Mutations at the interface of a minibinder and a bacterial DUF2321 protein

The target was a bacterial DUF2321 domain-containing protein, possibly a single domain of it, with the sequence: MKDSWYDVAQICLNGHVINDCVKRFPNHNKKFCDKCGALTITNCPNCDTEIQGQYHIEGVMDFTGYTAPAFCPNCGKPYPWTEAKIQAAHNLVQELENISDDEKKILTQSIDEIIKDTPETTLAVTRFKKILLKTKKPIVDAFRNILVDIVSETAKKLLWP

The starting design was a minibinder of 63 residues: DEYWPLYLPGMKYEVPKEDAEEVREILRDYFNNNDNELTPKKSRKAIQKLAKKFKPFRYIKPQ

In silico complex, binder last:
């Protein structure tokens, strides 16, 4: 019988992973993030379920990396760092120059649709990319930096081939 | 049963089972240092340090 299990992750409110092996290596825990000073958490703020950490398989040592989850798998709510990224994307839309209020609304709605990864994701991506053609590369890069960790692999391939 | 696989960025080894838990702890401490991000370069350095303390690990050729 193979033993495999998910550890617990400690992640700051801004999404910096402090310890992806809270149960196996608890001595690496920190109450405040040493990169940004934000409070760290180990449980979903909505449903209190432990944040999934590194997956362990007995007899395997895997140091290839851990990425913070975007959404709680128990209740479906975005984690605080995901909610912050969604808000940052929405705020960036509002700061865009030479983009109409109607186009800003389309961008905001498209971002929300892309994140949800529905059958309409391709259309949402098309609308998003069409409006962003009016913007400069640093703006496009800013959206990528915000969104890359909270959209699906399918959406990534459509957005940034 | 005698060796456990060790997966690192860009490389793979087999570690004697009797050394595995200590190796895991040393590597965890090593990569918990802000100067030692989990990269192929730092992984090679970590292996060099482990080679001073442990029996040789078996290198597994990448596919």
């Amino acid at each position: 019988m193979k033993d495999s299990w998910y550890d617990v992750a400690q992640i700051c409110l801004n999404g910096h992973v402090i310890n992806d092996c809270v149960k196996r290596f608890p001595n690496h825990n920190k109450k405040f993030c040493d990169k940004c000073g934000a409070l760290t958490i180990t449980n979903c703020p909505n449903c209190d379920t432990e944040i999934q950490g590194q997956y362990h398989i007995e007899g395997v040592m895997d140091f290839t990396g851990y990425t913070a989850p975007a959404f709680c798998p128990n209740c479906g709510k975005p984690y605080p760092w995901t909610e912050a990224k969604i808000q940052a994307a929405h705020n960036l839309v509002q700061e865009l120059e030479n983009i109409s209020d109607d186009e800003k609304k389309i961008l905001t709605q498209s971002i929300d649709e892309i994140i949800k990864d529905t059958p309409e994701t391709t259309l949402a991506v098309t609308r998003f990319k069409k409006i962003l053609l009016k913007t400069k590369k640093p703006i496009v890069d800013a959206f990528r930096n915000i969104l890359v960790d909270i959209v699906s692999e399918t959406a990534k391939k459509l957005l940034w081939p | 049963d005698e060796y456990w696989p060790l997966y690192l960025p860009g490389m793979k080894y087999e570690v004697p089972k009797e050394d595995a838990e200590e190796v895991r702890e040393i590597l965890r401490d090593y990569f918990n240092n802000n100067d030692n991000e989990l990269t192929p370069k730092k992984s090679r350095k970590a292996i060099q340090k482990l080679a001073k303390k442990f029996k040789p690990f078996r290198y597994i050729k990448p596919q």

The site had two neighbouring parts. Target residues G59 to T64 formed an extended segment that paired with the binder's first strand through backbone hydrogen bonds, while the side chains of target M61 and F63 lay against that strand and the binder's first helix. The same helix also faced a more polar patch comprising target N19, D20, C21, R24, F25 and H28. Every structure and effect described here was predicted, and none rests on a binding measurement. Each round mutated the current lead, initially the starting design, and was judged against it.

Round 1 combined L6V and Y7V in the binder's first strand and was predicted to weaken binding greatly. Binder L6 had rested on target M61 and F63, and binder Y7 on target V60 and D62. The variant could not be placed reliably on the target. Two short, branched side chains may have covered the segment poorly, but their effects could not be separated.

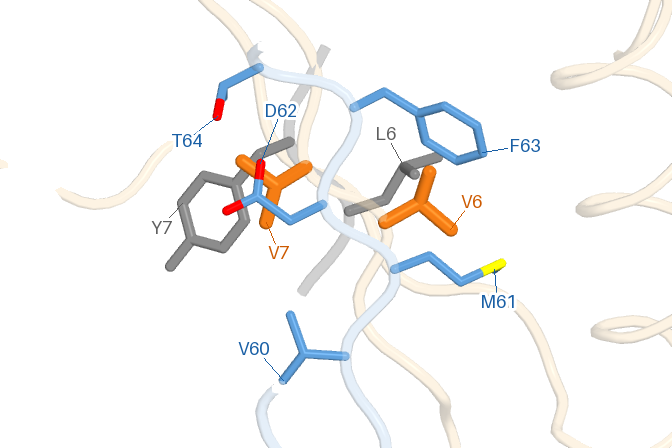
L6V and Y7V beside target V60 to T64, with old side chains in gray, new ones in orange and target residues in blue. Only one of the repeated predictions is pictured each time, with dashes for its possible hydrogen bonds; the discussion ignores those that don't recur across predictions.

In round 2, P5I, in the same strand, gave a far better predicted binder, which became the current lead. The proline had touched target V60 and made a backbone hydrogen bond with target M61. Isoleucine bonded to the backbones of both target G59 and M61, and binder W4 and V23 gained contact with that methionine. Proline lacks an amide hydrogen, so replacing it probably allowed the strand pairing to extend.

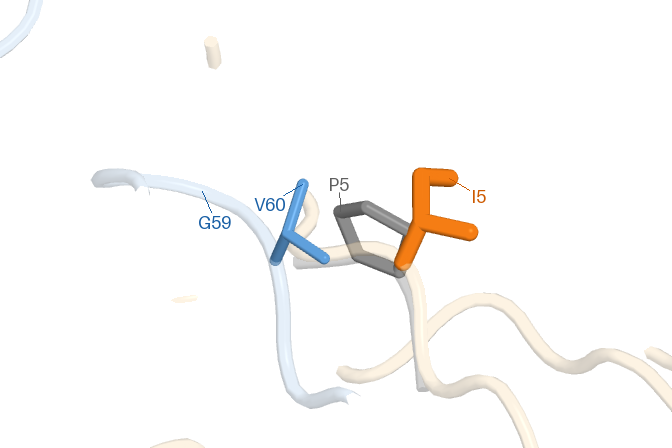
P5I beside target G59 and V60.

P9H, in the loop after that strand, was predicted to bind far worse in round 3. Binder P9 had only grazed target F63 and T64, yet the variant had no dependable bound arrangement. Such light contact did not explain the loss; the proline's rigidity may have mattered to the loop.

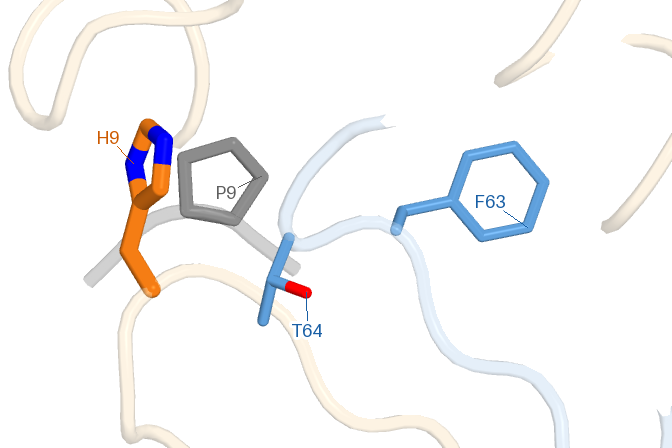
P9H near target F63 and T64.

Round 4 placed R28W in the binder's first helix and yielded a poorer predicted binder. The arginine had formed a salt bridge with target D20 and hydrogen bonds with target N19 and H28. Tryptophan lay against target N19, F25, H28 and F63 and hydrogen-bonded to D20, while binder D29 and N32 lost contact with target H28. A bulky ring seemed less suited to this polar patch than a flexible, polar side chain.

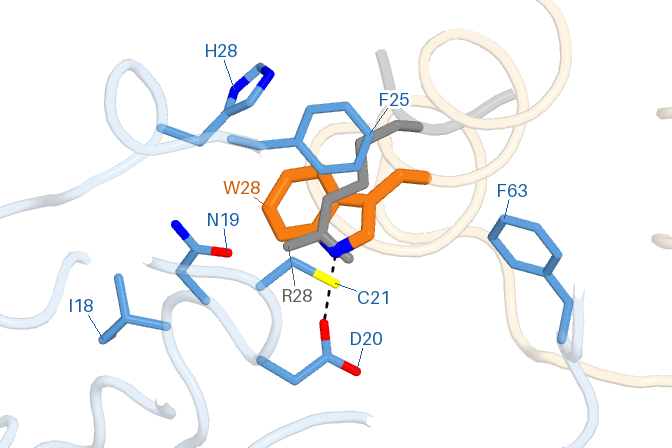
R28W among target N19, D20, F25, H28 and F63.

In round 5, the first-strand mutation L8N was predicted to weaken binding sharply. Binder L8 had leaned on target F63, and with asparagine no reliable complex emerged. A small polar amide was presumably a poor substitute for leucine beside a phenyl ring.

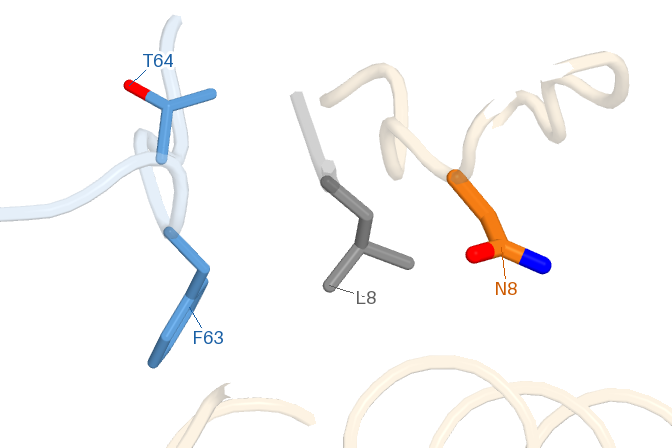
L8N, with the variant laid onto the earlier design's pose, near target F63 and T64.

Y7T, tried in round 6, made a much poorer predicted binder. Threonine kept the backbone bonds to target M61 and F63 and the contact with target D62, but touched target T64 in place of V60. Binder E21 gained a salt bridge with target R24, and binder R28 left target C21. These modest changes did not clearly explain so large a loss, although branching next to the backbone may have fitted poorly here.

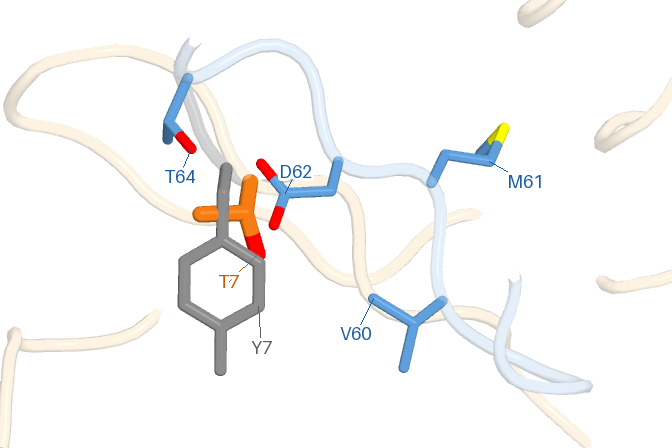
Y7T beside target V60, M61, D62 and T64.

Round 7 paired L6F with the helix mutation F31A, and the variant was predicted to bind far worse. Binder F6 still met target M61 and F63, but alanine gave up the contact of binder F31 with target F63. The binder shifted, its V15 and V23 leaving target M61 as its loop residues N36 to L38 found new contacts. Either extra bulk in the strand or lost bulk in the helix could have been responsible.

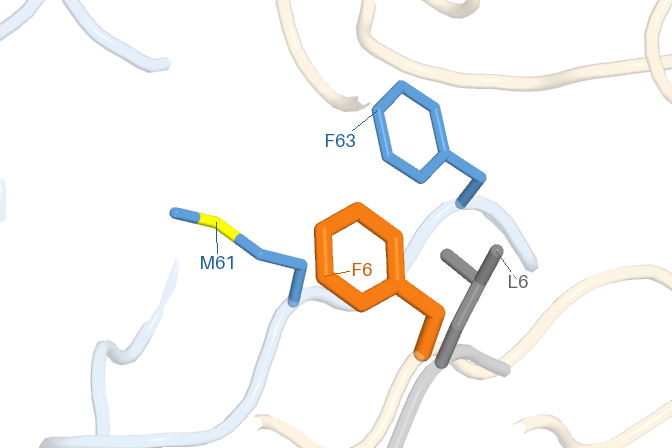
L6F against target M61 and F63.

In round 8, L6F together with V23E was predicted to weaken binding severely. Binder L6 and the first-helix residue V23 had both touched target M61, and the variant found no convincing position on the target. Crowding by the ring and a charge beside the methionine were both plausible causes. The two losses involving L6F cast suspicion on it without isolating it.

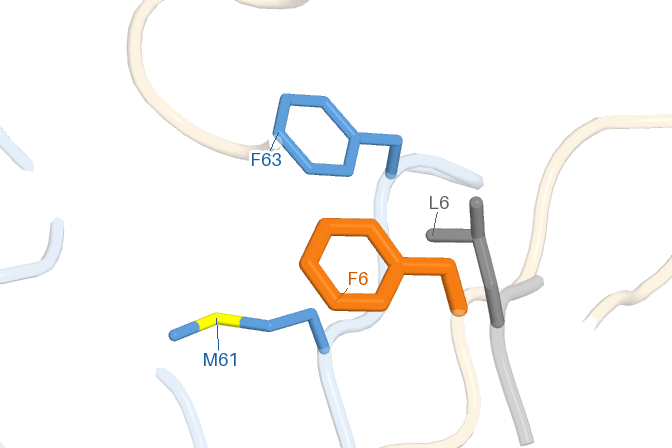
L6F with target M61 and F63.

Round 9 introduced Y7D and F31Q, which left predicted binding about the same and were not retained. Binder D7 preserved the backbone pairing and touched target T64, though it sat near the like charge of target D62. Binder Q31 still lay against target F63. Neither aromatic ring therefore appeared indispensable, although one mutation may have offset the other.

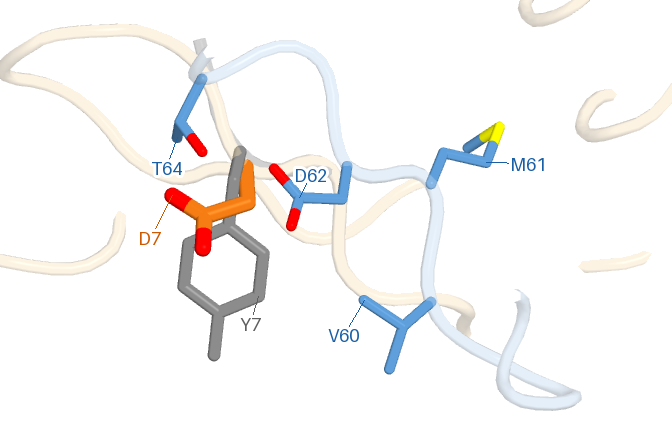
Y7D beside target V60, M61, D62 and T64.

With R28V in round 10, the design was predicted to bind worse. Valine touched target F25, H28 and F63 but could not reproduce the arginine's salt bridge with target D20 or its hydrogen bonds. As with tryptophan, hydrophobic contact apparently did not make up for the loss of a flexible, polar side chain.

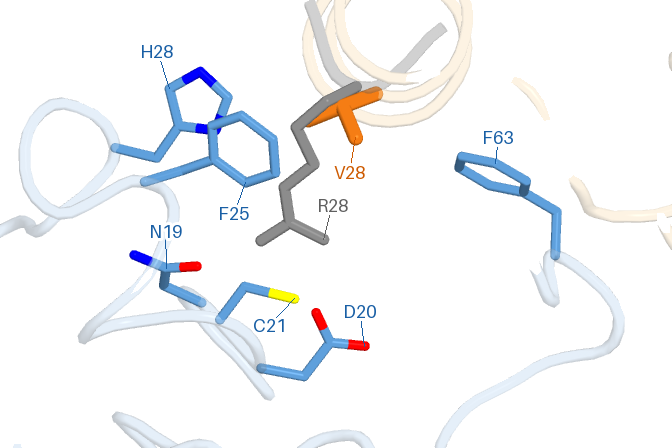
R28V among target N19, D20, F25, H28 and F63.

Round 11 brought R24E and E25Y into the first helix; the pair was predicted to strengthen binding and was carried forward. Binder R24 had lain close to the target's own R24, and glutamate turned that like-charge encounter into a salt bridge while still touching target F25 and M61. Binder Y25 only brushed target F25 and N27. Elsewhere, hydrogen bonds from binder R28 to target N19 and from binder D29 to target H28 were lost. The charge reversal seemed the likelier source of the gain, but it was not tested alone.

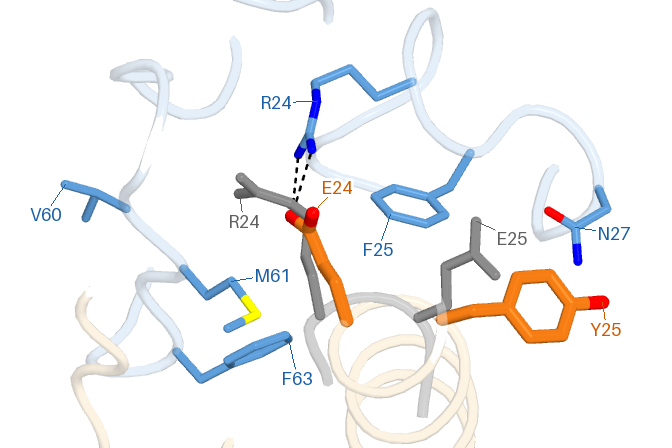
R24E and E25Y near target R24, F25, N27 and M61.

In round 12, F31Y and A51N produced a better predicted binder, which became the current lead. Binder Y31 kept the ring contact with target F63 and added a hydrogen bond to target D20. Binder position 51, in the second helix, made no persistent target contact before or after. Tyrosine plausibly suited this boundary between hydrophobic and polar surface, though an indirect contribution from A51N could not be excluded.

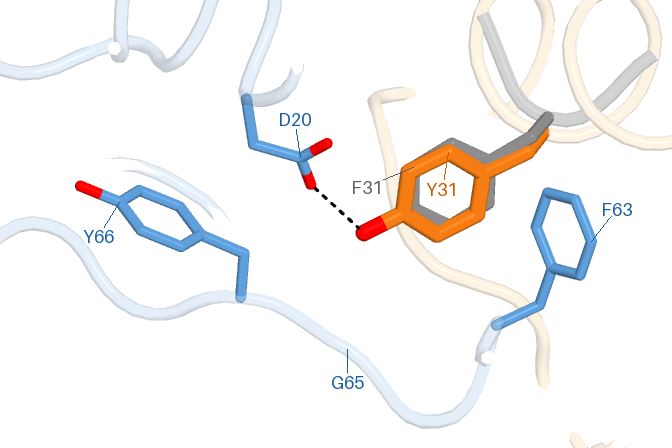
F31Y among target D20, F63, G65 and Y66.

R28L and Y31H, combined in round 13, were predicted to weaken binding greatly. Binder H31 retained both the hydrogen bond to target D20 and the contact with target F63. Binder L28 touched target C21 and F63 but lost the arginine's links to target D20 and Q54, and binder N32 lost its bond to the backbone of target I18. This pattern pointed toward the leucine, without clearing the histidine.

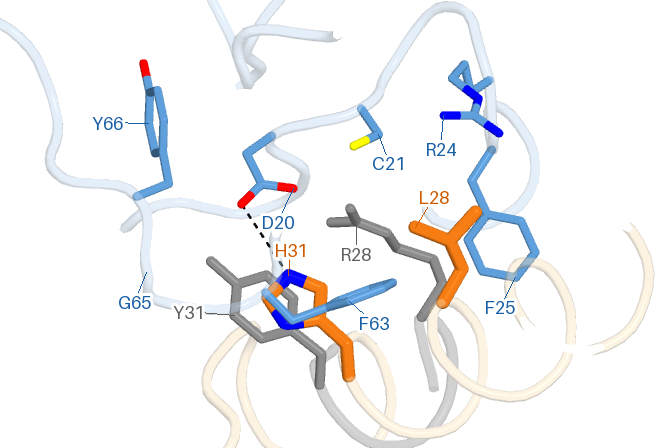
R28L and Y31H among target D20, C21, F25 and F63.

Round 14 tested R28Q with N32H, and the variant was predicted to bind about as well as the current lead, which stayed in place. Binder Q28 lay against target F25 and F63 without a salt bridge. One helical turn along, binder H32 kept the bond to the backbone of target I18 and added one to target K30. Arginine was thus replaceable in this setting, perhaps because glutamine remained polar or because the histidine compensated.

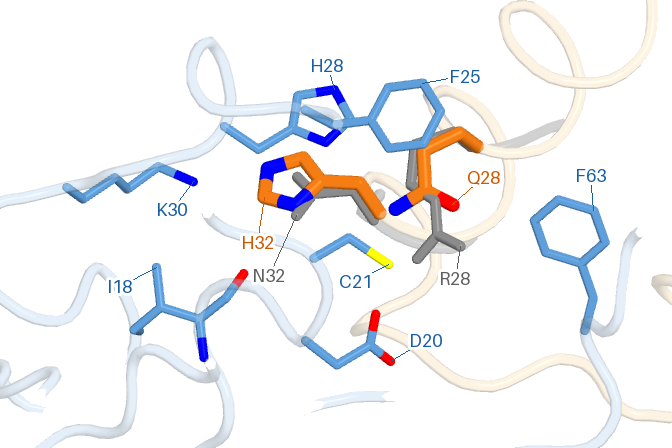
R28Q and N32H among target I18, D20, F25, H28, K30 and F63.

D29E made no appreciable difference to predicted binding in round 15 and was not kept. Both acids rested against target H28 from the binder's first helix, which suggested room for the extra methylene group but no benefit from it.

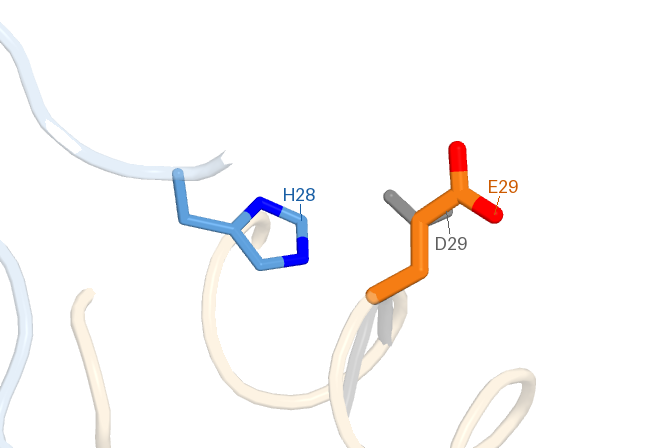
D29E beside target H28.

Round 16 joined W4Y to Y25Q and gave a comparable predicted binder, so the current lead stood. Binder Y4 covered target G59 and M61 as the tryptophan had, and binder Q25 settled against target F25. A smaller ring seemed sufficient at binder position 4, and tyrosine did not appear essential at position 25.

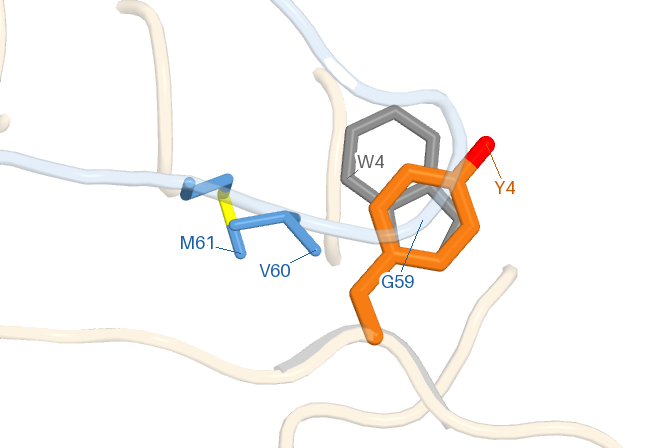
W4Y beside target G59, V60 and M61.

In round 17, L6K was predicted to bind far worse. Where leucine had lain against target M61 and F63, lysine met target D62 and T64 and formed a salt bridge with the aspartate. Binder I5 lost its backbone bonds, and binder W4 and K6 bonded to target M61 instead. The strand appeared to have slipped out of register, possibly to keep the charge away from hydrophobic surface.

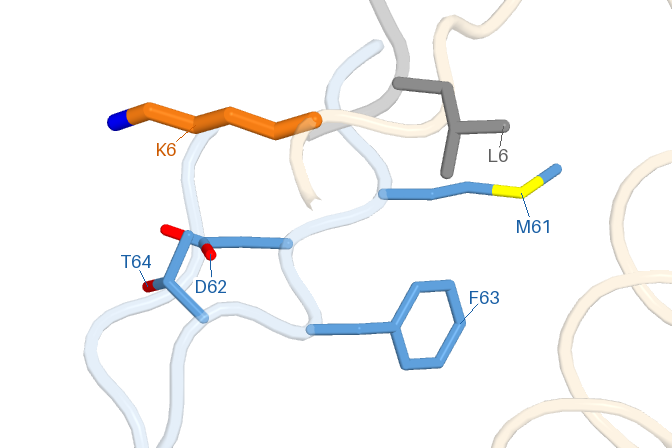
L6K beside target M61, D62, F63 and T64.

Round 18 combined P9A and L27I, giving a poorer predicted binder. Alanine lost the proline's contact with target T64, while binder I27, in the first helix, still touched target F63. Binder R28 also parted from target H28, and binder N32 from the backbone of target I18. A looser loop or altered helix packing could have accounted for the loss.

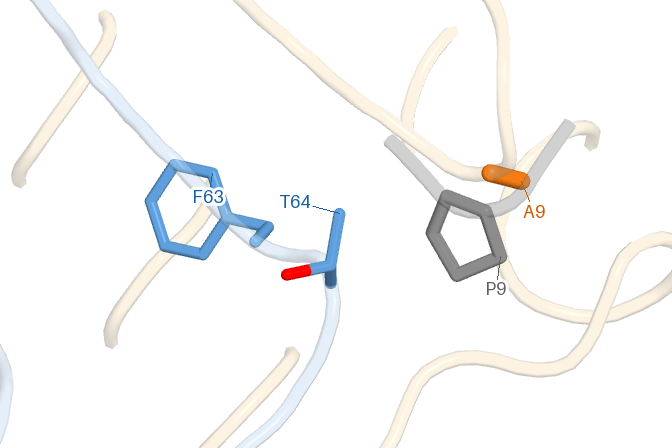
P9A near target F63 and T64.

Y7F, in round 19, left predicted binding essentially unchanged and was not adopted. Phenylalanine kept the contacts with target V60 and D62 and the backbone bonds to target M61 and F63, so the tyrosine hydroxyl seemed to contribute little.

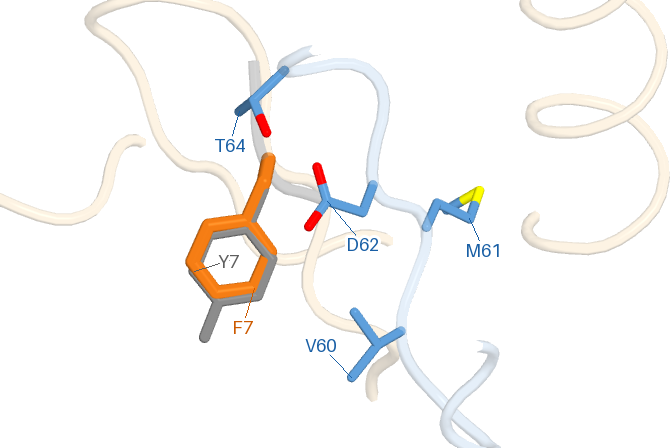
Y7F beside target V60, M61, D62 and T64.

The best design overall came from round 12 and carried P5I, R24E, E25Y, F31Y and A51N. It was predicted to bind far better than the starting design, and its interface was modelled with confidence. Its sequence was: DEYWILYLPGMKYEVPKEDAEEVEYILRDYYNNNDNELTPKKSRKAIQKLNKKFKPFRYIKPQ

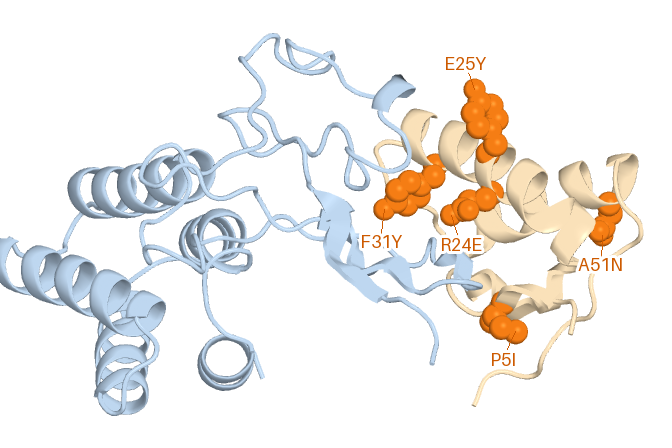
The whole final complex, with the target in pale blue, the binder in pale orange and the side chains that differ from the start as orange spheres.

Taken together, the predictions favored a binder strand paired with target G59 to F63 through binder positions 5 and 7, with a residue at position 5 able to donate a backbone hydrogen bond, as isoleucine could. They also favored hydrophobic cover for target M61 and F63, supplied by an aromatic residue at binder position 4 and by binder L6, L8, V15, V23 and L27, with proline retained at position 9. Tyrosine and phenylalanine served equally at binder position 7. Along the binder's helix, the preferred combination was an acid at position 24 facing target R24, a long polar side chain at 28 near target D20, a tyrosine at 31 reaching both target D20 and F63, and a hydrogen-bonding residue at 32 for the backbone of target I18. Binder positions 25 and 29 appeared more tolerant.

The predictions disfavored, in the binder, proline at position 5, lysine at 6, threonine at 7, asparagine at 8, histidine at 9 and hydrophobic replacements at 28. Less certainly, since the evidence came from paired mutations, they also disfavored resizing binder L6 or placing a charge at binder position 23.